The target was a fluoroacetyl-CoA-specific thioesterase-like domain-containing protein from Mycosphaerellales.

Target sequence: MAGGQLKDGTTLTSHFKVLESDLASVVSPDPTDVHARVLATPRVIAFMEMVSARMLVPHLAPGQLSVGVKVDDMTHSAATQVGKEVSVTATFLRKEGKKFLFDVVAADGAGEIGKARHERAIVDEERLMSGARKRAAGGSKI

Starting antibody Fv, numbered sequentially along each chain: VH: EVQLVESGGGLVKPGGSLKLSCAASGFTFSKYDMSWVRQTPEKRLEWVAMIKAKGGKKYYPDSVKGRFTISRDNAKNTLYLQMSSLRSEDTAMYYCARDKTRNFPDYWGQGTLVTVSS VL: DIQMTQSPASQSASLGESVTITCLASQTIDLMIAWYQQKPGKSPQLLIYAANDHADGVPSRFSGSGSGTKFSFKISSLQAEDFVSYYCQQAFSYPSTFGGGTKLEIK

The two are predicted to dock like this:
Amino acid sequence: MAGGQLKDGTTLTSHFKVLESDLASVVSPDPTDVHARVLATPRVIAFMEMVSARMLVPHLAPGQLSVGVKVDDMTHSAATQVGKEVSVTATFLRKEGKKFLFDVVAADGAGEIGKARHERAIVDEERLMSGARKRAAGGSKI
Amino acid sequence: EVQLVESGGGLVKPGGSLKLSCAASGFTFSKYDMSWVRQTPEKRLEWVAMIKAKGGKKYYPDSVKGRFTISRDNAKNTLYLQMSSLRSEDTAMYYCARDKTRNFPDYWGQGTLVTVSS
Amino acid sequence: DIQMTQSPASQSASLGESVTITCLASQTIDLMIAWYQQKPGKSPQLLIYAANDHADGVPSRFSGSGSGTKFSFKISSLQAEDFVSYYCQQAFSYPSTFGGGTKLEIK
Repeated sequence: MAGGQLKDGTTLTSHFKVLESDLASVVSPDPTDVHARVLATPRVIAFMEMVSARMLVPHLAPGQLSVGVKVDDMTHSAATQVGKEVSVTATFLRKEGKKFLFDVVAADGAGEIGKARHERAIVDEERLMSGARKRAAGGSKI
Repeated sequence: EVQLVESGGGLVKPGGSLKLSCAASGFTFSKYDMSWVRQTPEKRLEWVAMIKAKGGKKYYPDSVKGRFTISRDNAKNTLYLQMSSLRSEDTAMYYCARDKTRNFPDYWGQGTLVTVSS
Repeated sequence: DIQMTQSPASQSASLGESVTITCLASQTIDLMIAWYQQKPGKSPQLLIYAANDHADGVPSRFSGSGSGTKFSFKISSLQAEDFVSYYCQQAFSYPSTFGGGTKLEIK
């Protein structure tokens, strides 16, 4: 078995300061879109993925990385202004086959702002990149 | 069985040079990052060098940077540490170590003693 | 550089007791901590990595916990062979750094 096991119930919390680049108005710059100057939902999802991926880092064999497979039941229930801090706590639930399942909760100083279920898989980087090139090359011929 | 056997330690005067070797067996050497870790007479552990499996990237703390050079010969399953401009604070037991994953040494050799004394 | 502050530097305990050793990191290291045992005259041996994972063959009486900056290593039901030295190590960033060590002595 390459490496050890990530144990069920393991948690990790990371902190993110909301930057101008994280705002809804910047994520969707089309002038016809209506925007508020608050943390964008896609950026909350990105923070959730980052924390979950960080839990897998010590379990990667040489040449491996993790990739996001699924984000389920995502809620973003409160707005957070630029300059405020968001904490994101990922809990590893279990491994199902090749998938690592996480519960992820985001909060700011006023309380919970979102949650999701997230699934990740560990892959060989060289195989991943080779497969992507083959798909692109095959699509341009015949 | 994983084995790491260090050699090349000894007594050297300050400002001198020494080259350590580590013979590896029992695993596919070319697939693993490798490290040198030293233990001082005060029993403090200090990481002193790491080299990636393919030999392209090397890392050192400031205390030895510019004086120590880690290298590997994947064809000979051998790790090296070239030490120069040695100082008395370099006196230590030097361990060759294999990184299990992401800089977690799991197998350590028995060590080779380097004594720097005038 | 990330400083690892390990405490206590020494600890006395009796057979069958439990002890806890603590490492504080000067900044977050996520789960990137390992714990090593060193018997006199021997090289260090990996016991715990990734904060709470056991290396192969390590008895369940050894355990690790924590994330971020505060980490604990616990030995339950102390055996005679456990009264040796222990070190933590961060693997988060270069240069990798070790705690100062804890010598466990039988009382």

Nothing was tested at the bench; all structures and effects on binding were model predictions.

VH T101I ranked about level with the starting design, which remained the running best. In CDR-H3, the threonine had rested against target P58 and hydrogen-bonded to the backbone of target L60. Isoleucine gave up that bond and lay along target P58, H59 and L60, while VH F104 lost its contact with P58. The wider packing may have just offset those losses.

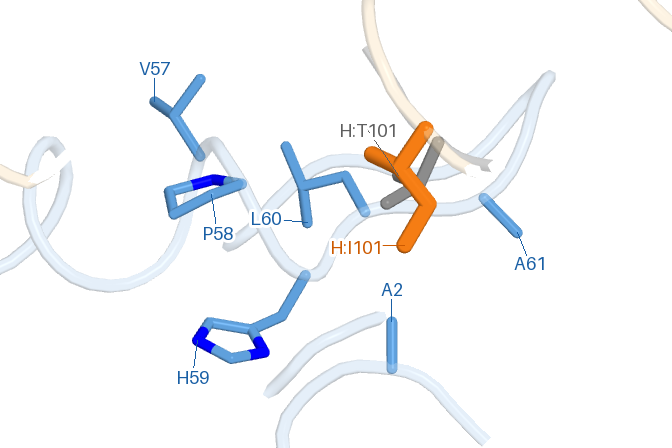
VH T101I, with the old side chain in gray, the new one in orange, and target residues including P58, H59 and L60 in blue. Throughout, dashed lines are the polar contacts of just the one model drawn; the text counts only contacts that most of the models share.

VH F104L was predicted to impair binding severely. The CDR-H3 phenylalanine had sat against target P58, and with leucine the Fv could not be placed reliably. Aromatic rings pack well on proline, and a smaller, branched side chain may have been a poor substitute.

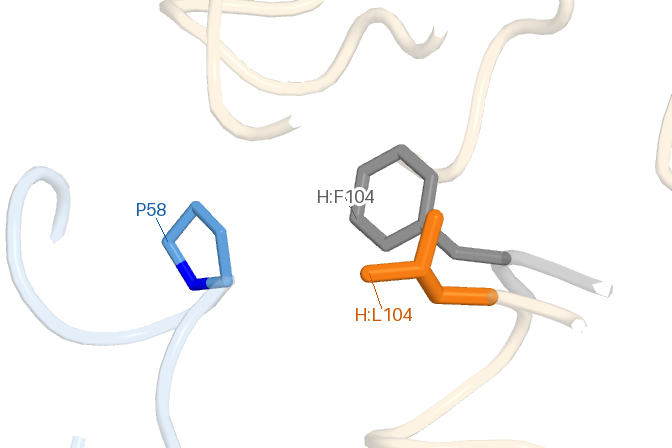
VH F104L beside target P58.

VL N52T ranked far worse, leaving no dependable model of the complex. In CDR-L2, the asparagine had hydrogen-bonded to target T10 and lain against target K7, which it also bonded through its own backbone. Threonine is polar too, but was perhaps too short or too branched to keep this arrangement.

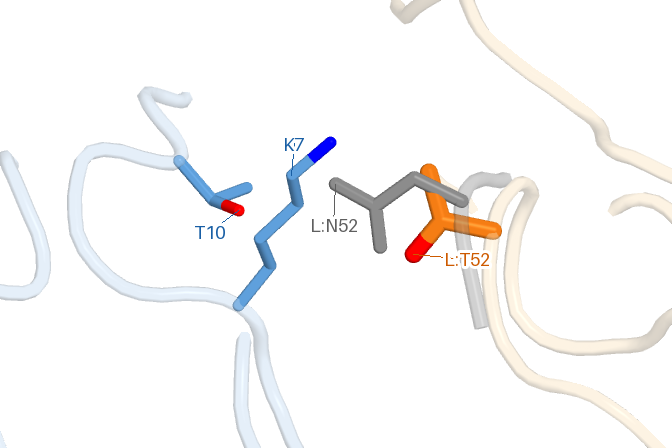
VL N52T with target K7 and T10.

Combining VH T101D with VL M32S/N52H was expected to hurt greatly, and no clear binding mode emerged. The edits put a charge beside target P58, shortened the methionine that had covered target V57 and P58, and replaced the hydrogen-bond partner of target T10. Any of these could have been responsible.

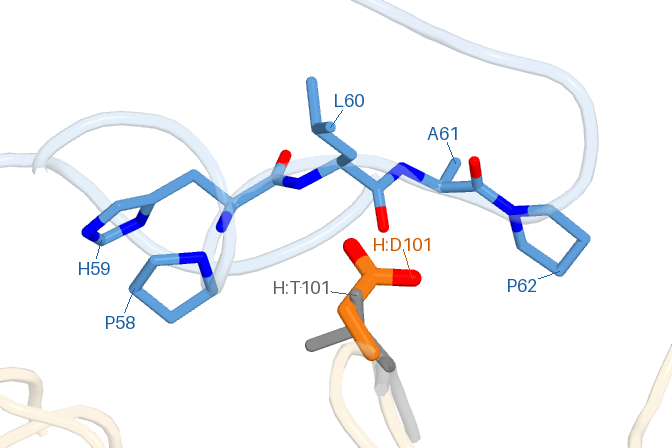
VH T101D laid onto the earlier design's pose, near target P58, H59 and L60.

VL D53S ranked better and became the running best. The CDR-L2 aspartate had touched target G4, Q5 and H59, with hydrogen bonds to H59 and the Q5 backbone. Serine kept only the bond to Q5, so the contacts alone did not explain the gain. Possibly a small neutral group was easier to bury there than a carboxylate.

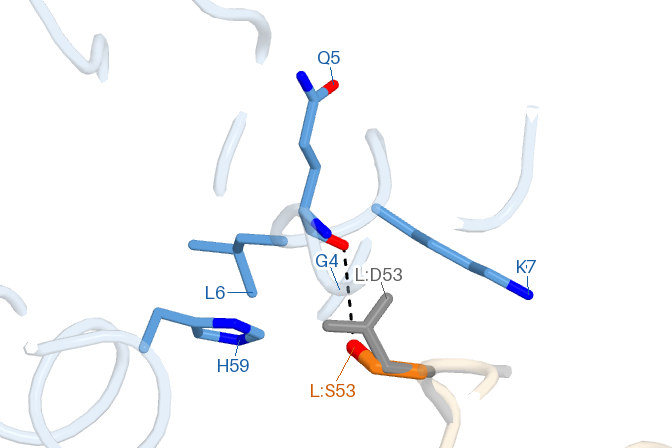
VL D53S among target G4, Q5 and H59.

With VL D30L, the design ranked far worse than the running best and had no trustworthy placement. The CDR-L1 aspartate had contacted target L12, for which leucine would seem a natural partner. That contact did not account for the result, though the aspartate's charge or its effect on loop shape may have mattered.

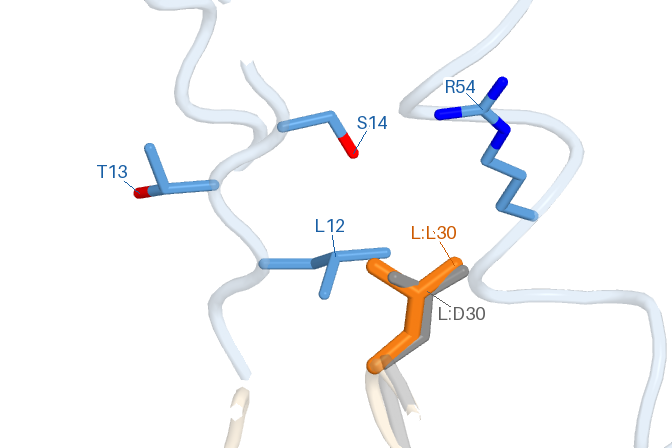
VL D30L laid onto the earlier design's pose, near target L12, S14 and R54.

VH A53G with VL M32W/H54L was predicted to impair binding and was not kept. VL H54 had hydrogen-bonded to target K7 and, backbone to backbone, to target G4; leucine only grazed target Q5. VL Y49 also lost its hold on G4, and VL N52 traded its backbone bond to K7 for packing. The tryptophan covered target V57 and P58 as methionine had, and VH 53 made no lasting contact either way. The lost hydrogen bonds may have outweighed new contacts from VH Y32 to target P62 and from VL A50 to target H59.

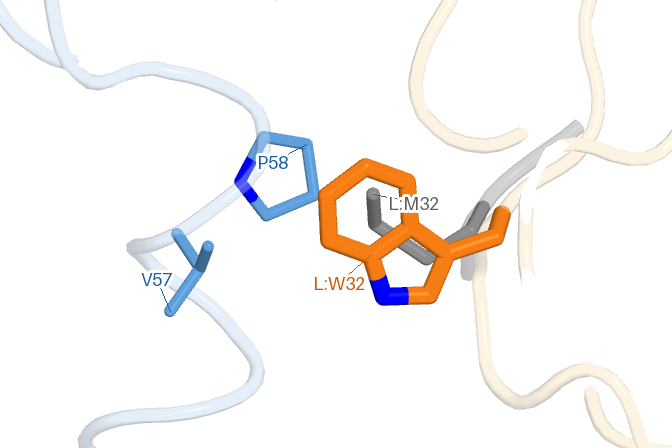
VL M32W against target V57 and P58.

VL M32W/I33L/H54D was expected to help, and all three edits were carried forward. VL D54 formed a salt bridge with target K7 in place of the histidine's hydrogen bonds. VL W32 again covered target V57 and P58, while VL 33 stayed off the interface. VL Y49 shifted from target G4 to Q5, against which VL S53 now also packed. Since the previous variant shared the tryptophan, the charge pair was a plausible source of the gain, although it was not isolated.

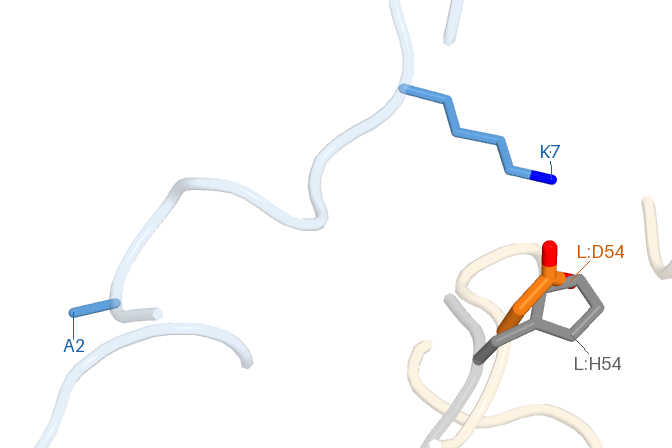
VL H54D with target A2 and K7.

The variant pairing VH R102W with VL N52D ranked far worse. Where the arginine had made no stable contact in the running best, tryptophan lay on target V57, P58 and L60 and bonded to the backbones of V57 and L60. The aspartate kept the asparagine's bonds to target K7 and T10 and also leaned on K7. These richer contacts left the drop unexplained; an extra negative charge near VL D54 or strain in CDR-H3 might have contributed.

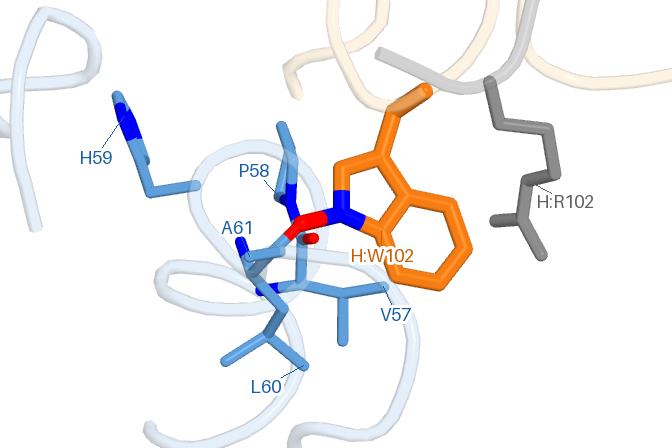
VH R102W alongside target V57, P58 and L60.

VL Y49W/D54G was predicted to impair binding sharply, with no reliable complex to inspect. The framework tyrosine had rested on target Q5, and the aspartate had paired with target K7. Glycine could not form that salt bridge and may have loosened CDR-L2, but the effects of the two edits could not be separated.

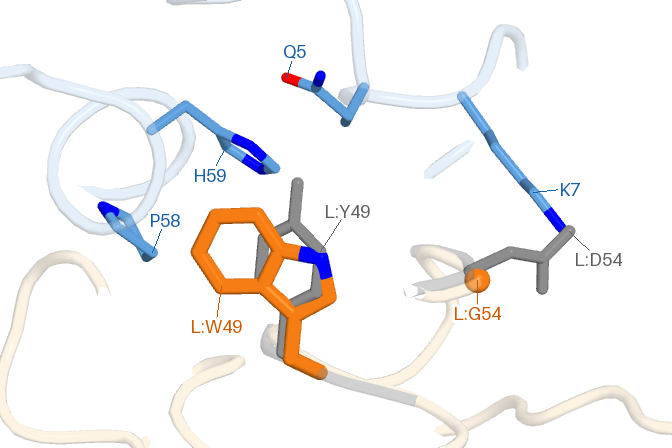
VL Y49W/D54G laid onto the earlier design's pose, near target Q5, K7 and H59.

On its own, VL D54Y ranked far worse and left the Fv's position uncertain. A bulky neutral ring replaced the carboxylate that had paired with target K7, which supported the idea that this site preferred a small acidic side chain.

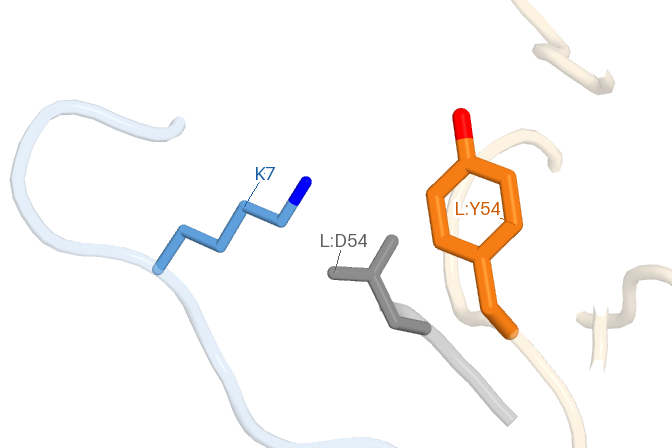
VL D54Y next to target K7.

VH K31M together with VL L31N/S53L was expected to hurt badly and gave no credible bound structure. VH K31 had only brushed target P62, but VL L31 had nestled against target T10 and M55, and VL S53 had bonded to the backbone of target Q5. Making the former VL site polar and the latter nonpolar may have mismatched both.

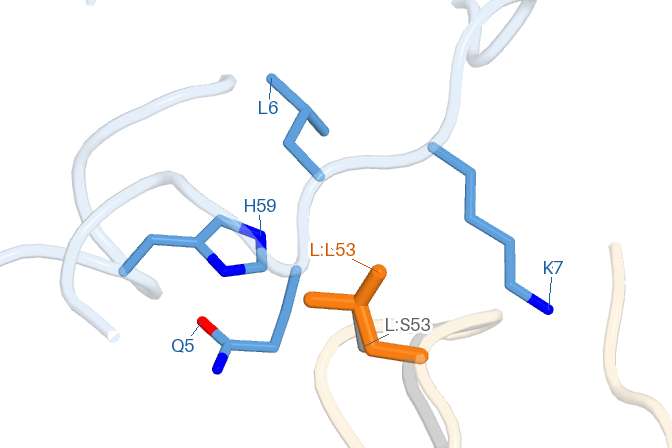
VL S53L laid onto the earlier design's pose, near target Q5, K7 and H59.

VH Y32V with VL Y49W was predicted to improve binding and became the running best. The tryptophan kept the tyrosine's contact with target Q5 and extended to target H59, while VL N52 gained packing against target K7. Neither residue at VH 32 held a steady contact. The broader ring was the more visible explanation, though an indirect effect of the valine remained possible. The result also suggested that glycine had been the liability in VL Y49W/D54G.

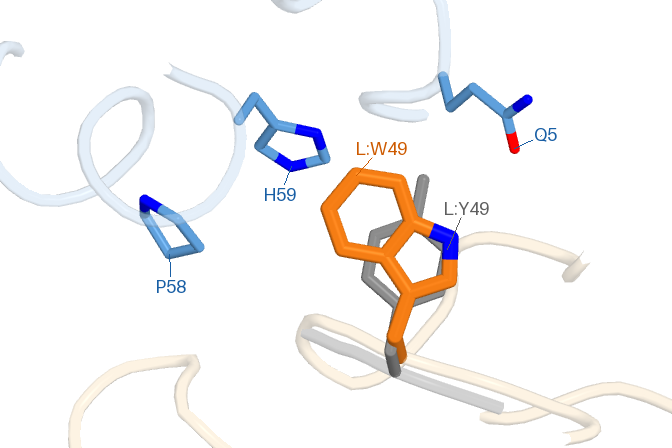
VL Y49W with target Q5, P58 and H59.

Adding VH T101I/F104K and VL N52R made the design rank far worse, without a well-defined complex. VH T101, by now bonded to the backbone of target P58, lost its hydroxyl, and a charge replaced the ring that had skimmed P58. Arginine was also much longer than the asparagine fitted against target K7 and T10. Because VH T101I had been about neutral earlier, the other edits were the likelier causes.

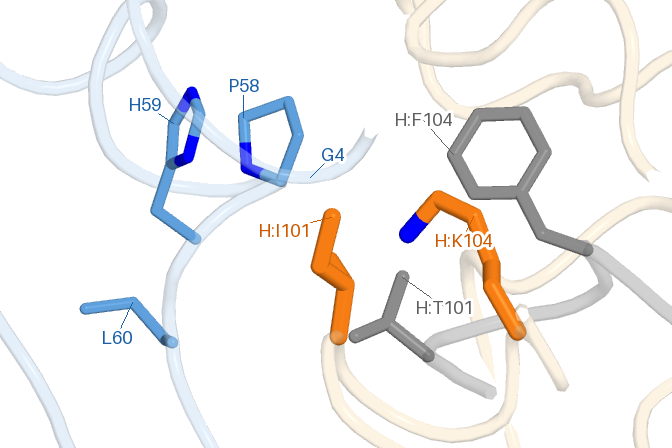
VH T101I/F104K near target P58, H59 and L60.

For VH T101L with VL D30T/W32V, the prediction was strongly impaired binding and no settled placement. Leucine lacked the hydroxyl that suited the backbone of target P58, threonine removed the charge beside target L12, and valine offered much less surface to target V57 and P58. The share of each edit was unknown.

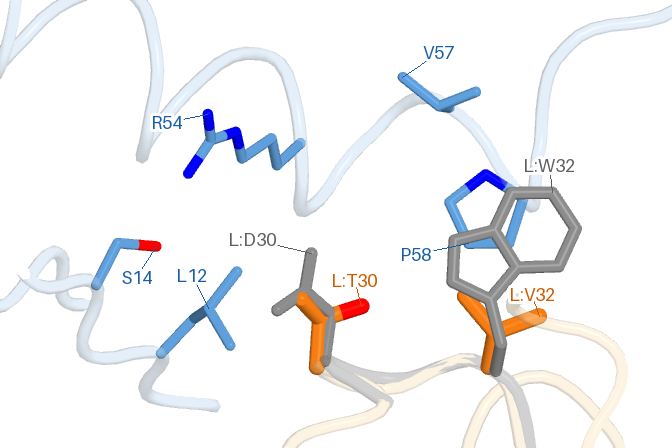
VL D30T/W32V laid onto the earlier design's pose, near target L12, V57 and P58.

VH F104L plus VL L31D/W32F ranked far worse, and the binding mode was unresolved. The aspartate put a charge where leucine had met target T10 and M55, and phenylalanine shrank the ring over target V57 and P58. VH F104L had already been damaging alone, so it may have sufficed, even though VH F104 now made only glancing contact with P58.

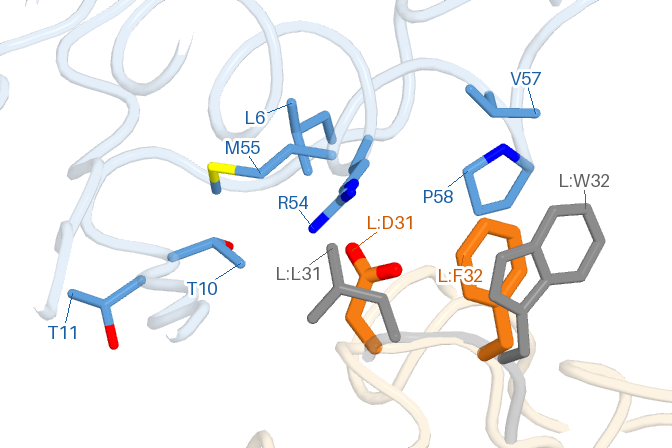
VL L31D/W32F laid onto the earlier design's pose, near target T10, M55, V57 and P58.

The best design overall carried VH Y32V and VL M32W/I33L/Y49W/D53S/H54D. It ranked far better than the start, and its interface was predicted with confidence.

Final sequence: VH: EVQLVESGGGLVKPGGSLKLSCAASGFTFSKVDMSWVRQTPEKRLEWVAMIKAKGGKKYYPDSVKGRFTISRDNAKNTLYLQMSSLRSEDTAMYYCARDKTRNFPDYWGQGTLVTVSS VL: DIQMTQSPASQSASLGESVTITCLASQTIDLWLAWYQQKPGKSPQLLIWAANSDADGVPSRFSGSGSGTKFSFKISSLQAEDFVSYYCQQAFSYPSTFGGGTKLEIK

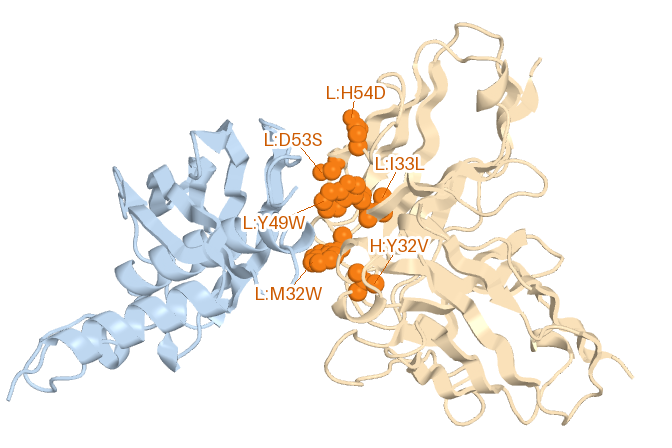
The whole final complex, with the target in pale blue, the binder in pale orange and the side chains that differ from the start as orange spheres.

The predictions favored an interface carried mainly by VL. Its polar part came from CDR-L2: asparagine at VL 52 for target K7 and T10, a small neutral hydroxyl at VL 53 for the backbone of target Q5, and an acid at VL 54 for the charge of K7. Framework VL S67 added a bond to the backbone of target T11. The nonpolar part used leucine at VL 31 against target T10 and M55, a large side chain such as tryptophan or methionine at VL 32 over target V57 and P58, VL A50 against P58, and a broad aromatic ring at VL 49 across target Q5 and H59. VH T101 bonded to the P58 backbone, although isoleucine had been tolerated there in the starting design.

The predictions also favored keeping VL D30 and VH F104 despite their modest contacts. The clearest things to avoid were leucine at either of those positions, threonine at VL 52 and tyrosine at VL 54. Polar residues at VL 31, small ones at VL 32 and leucine at VL 53 also fared poorly, but were only seen alongside other edits.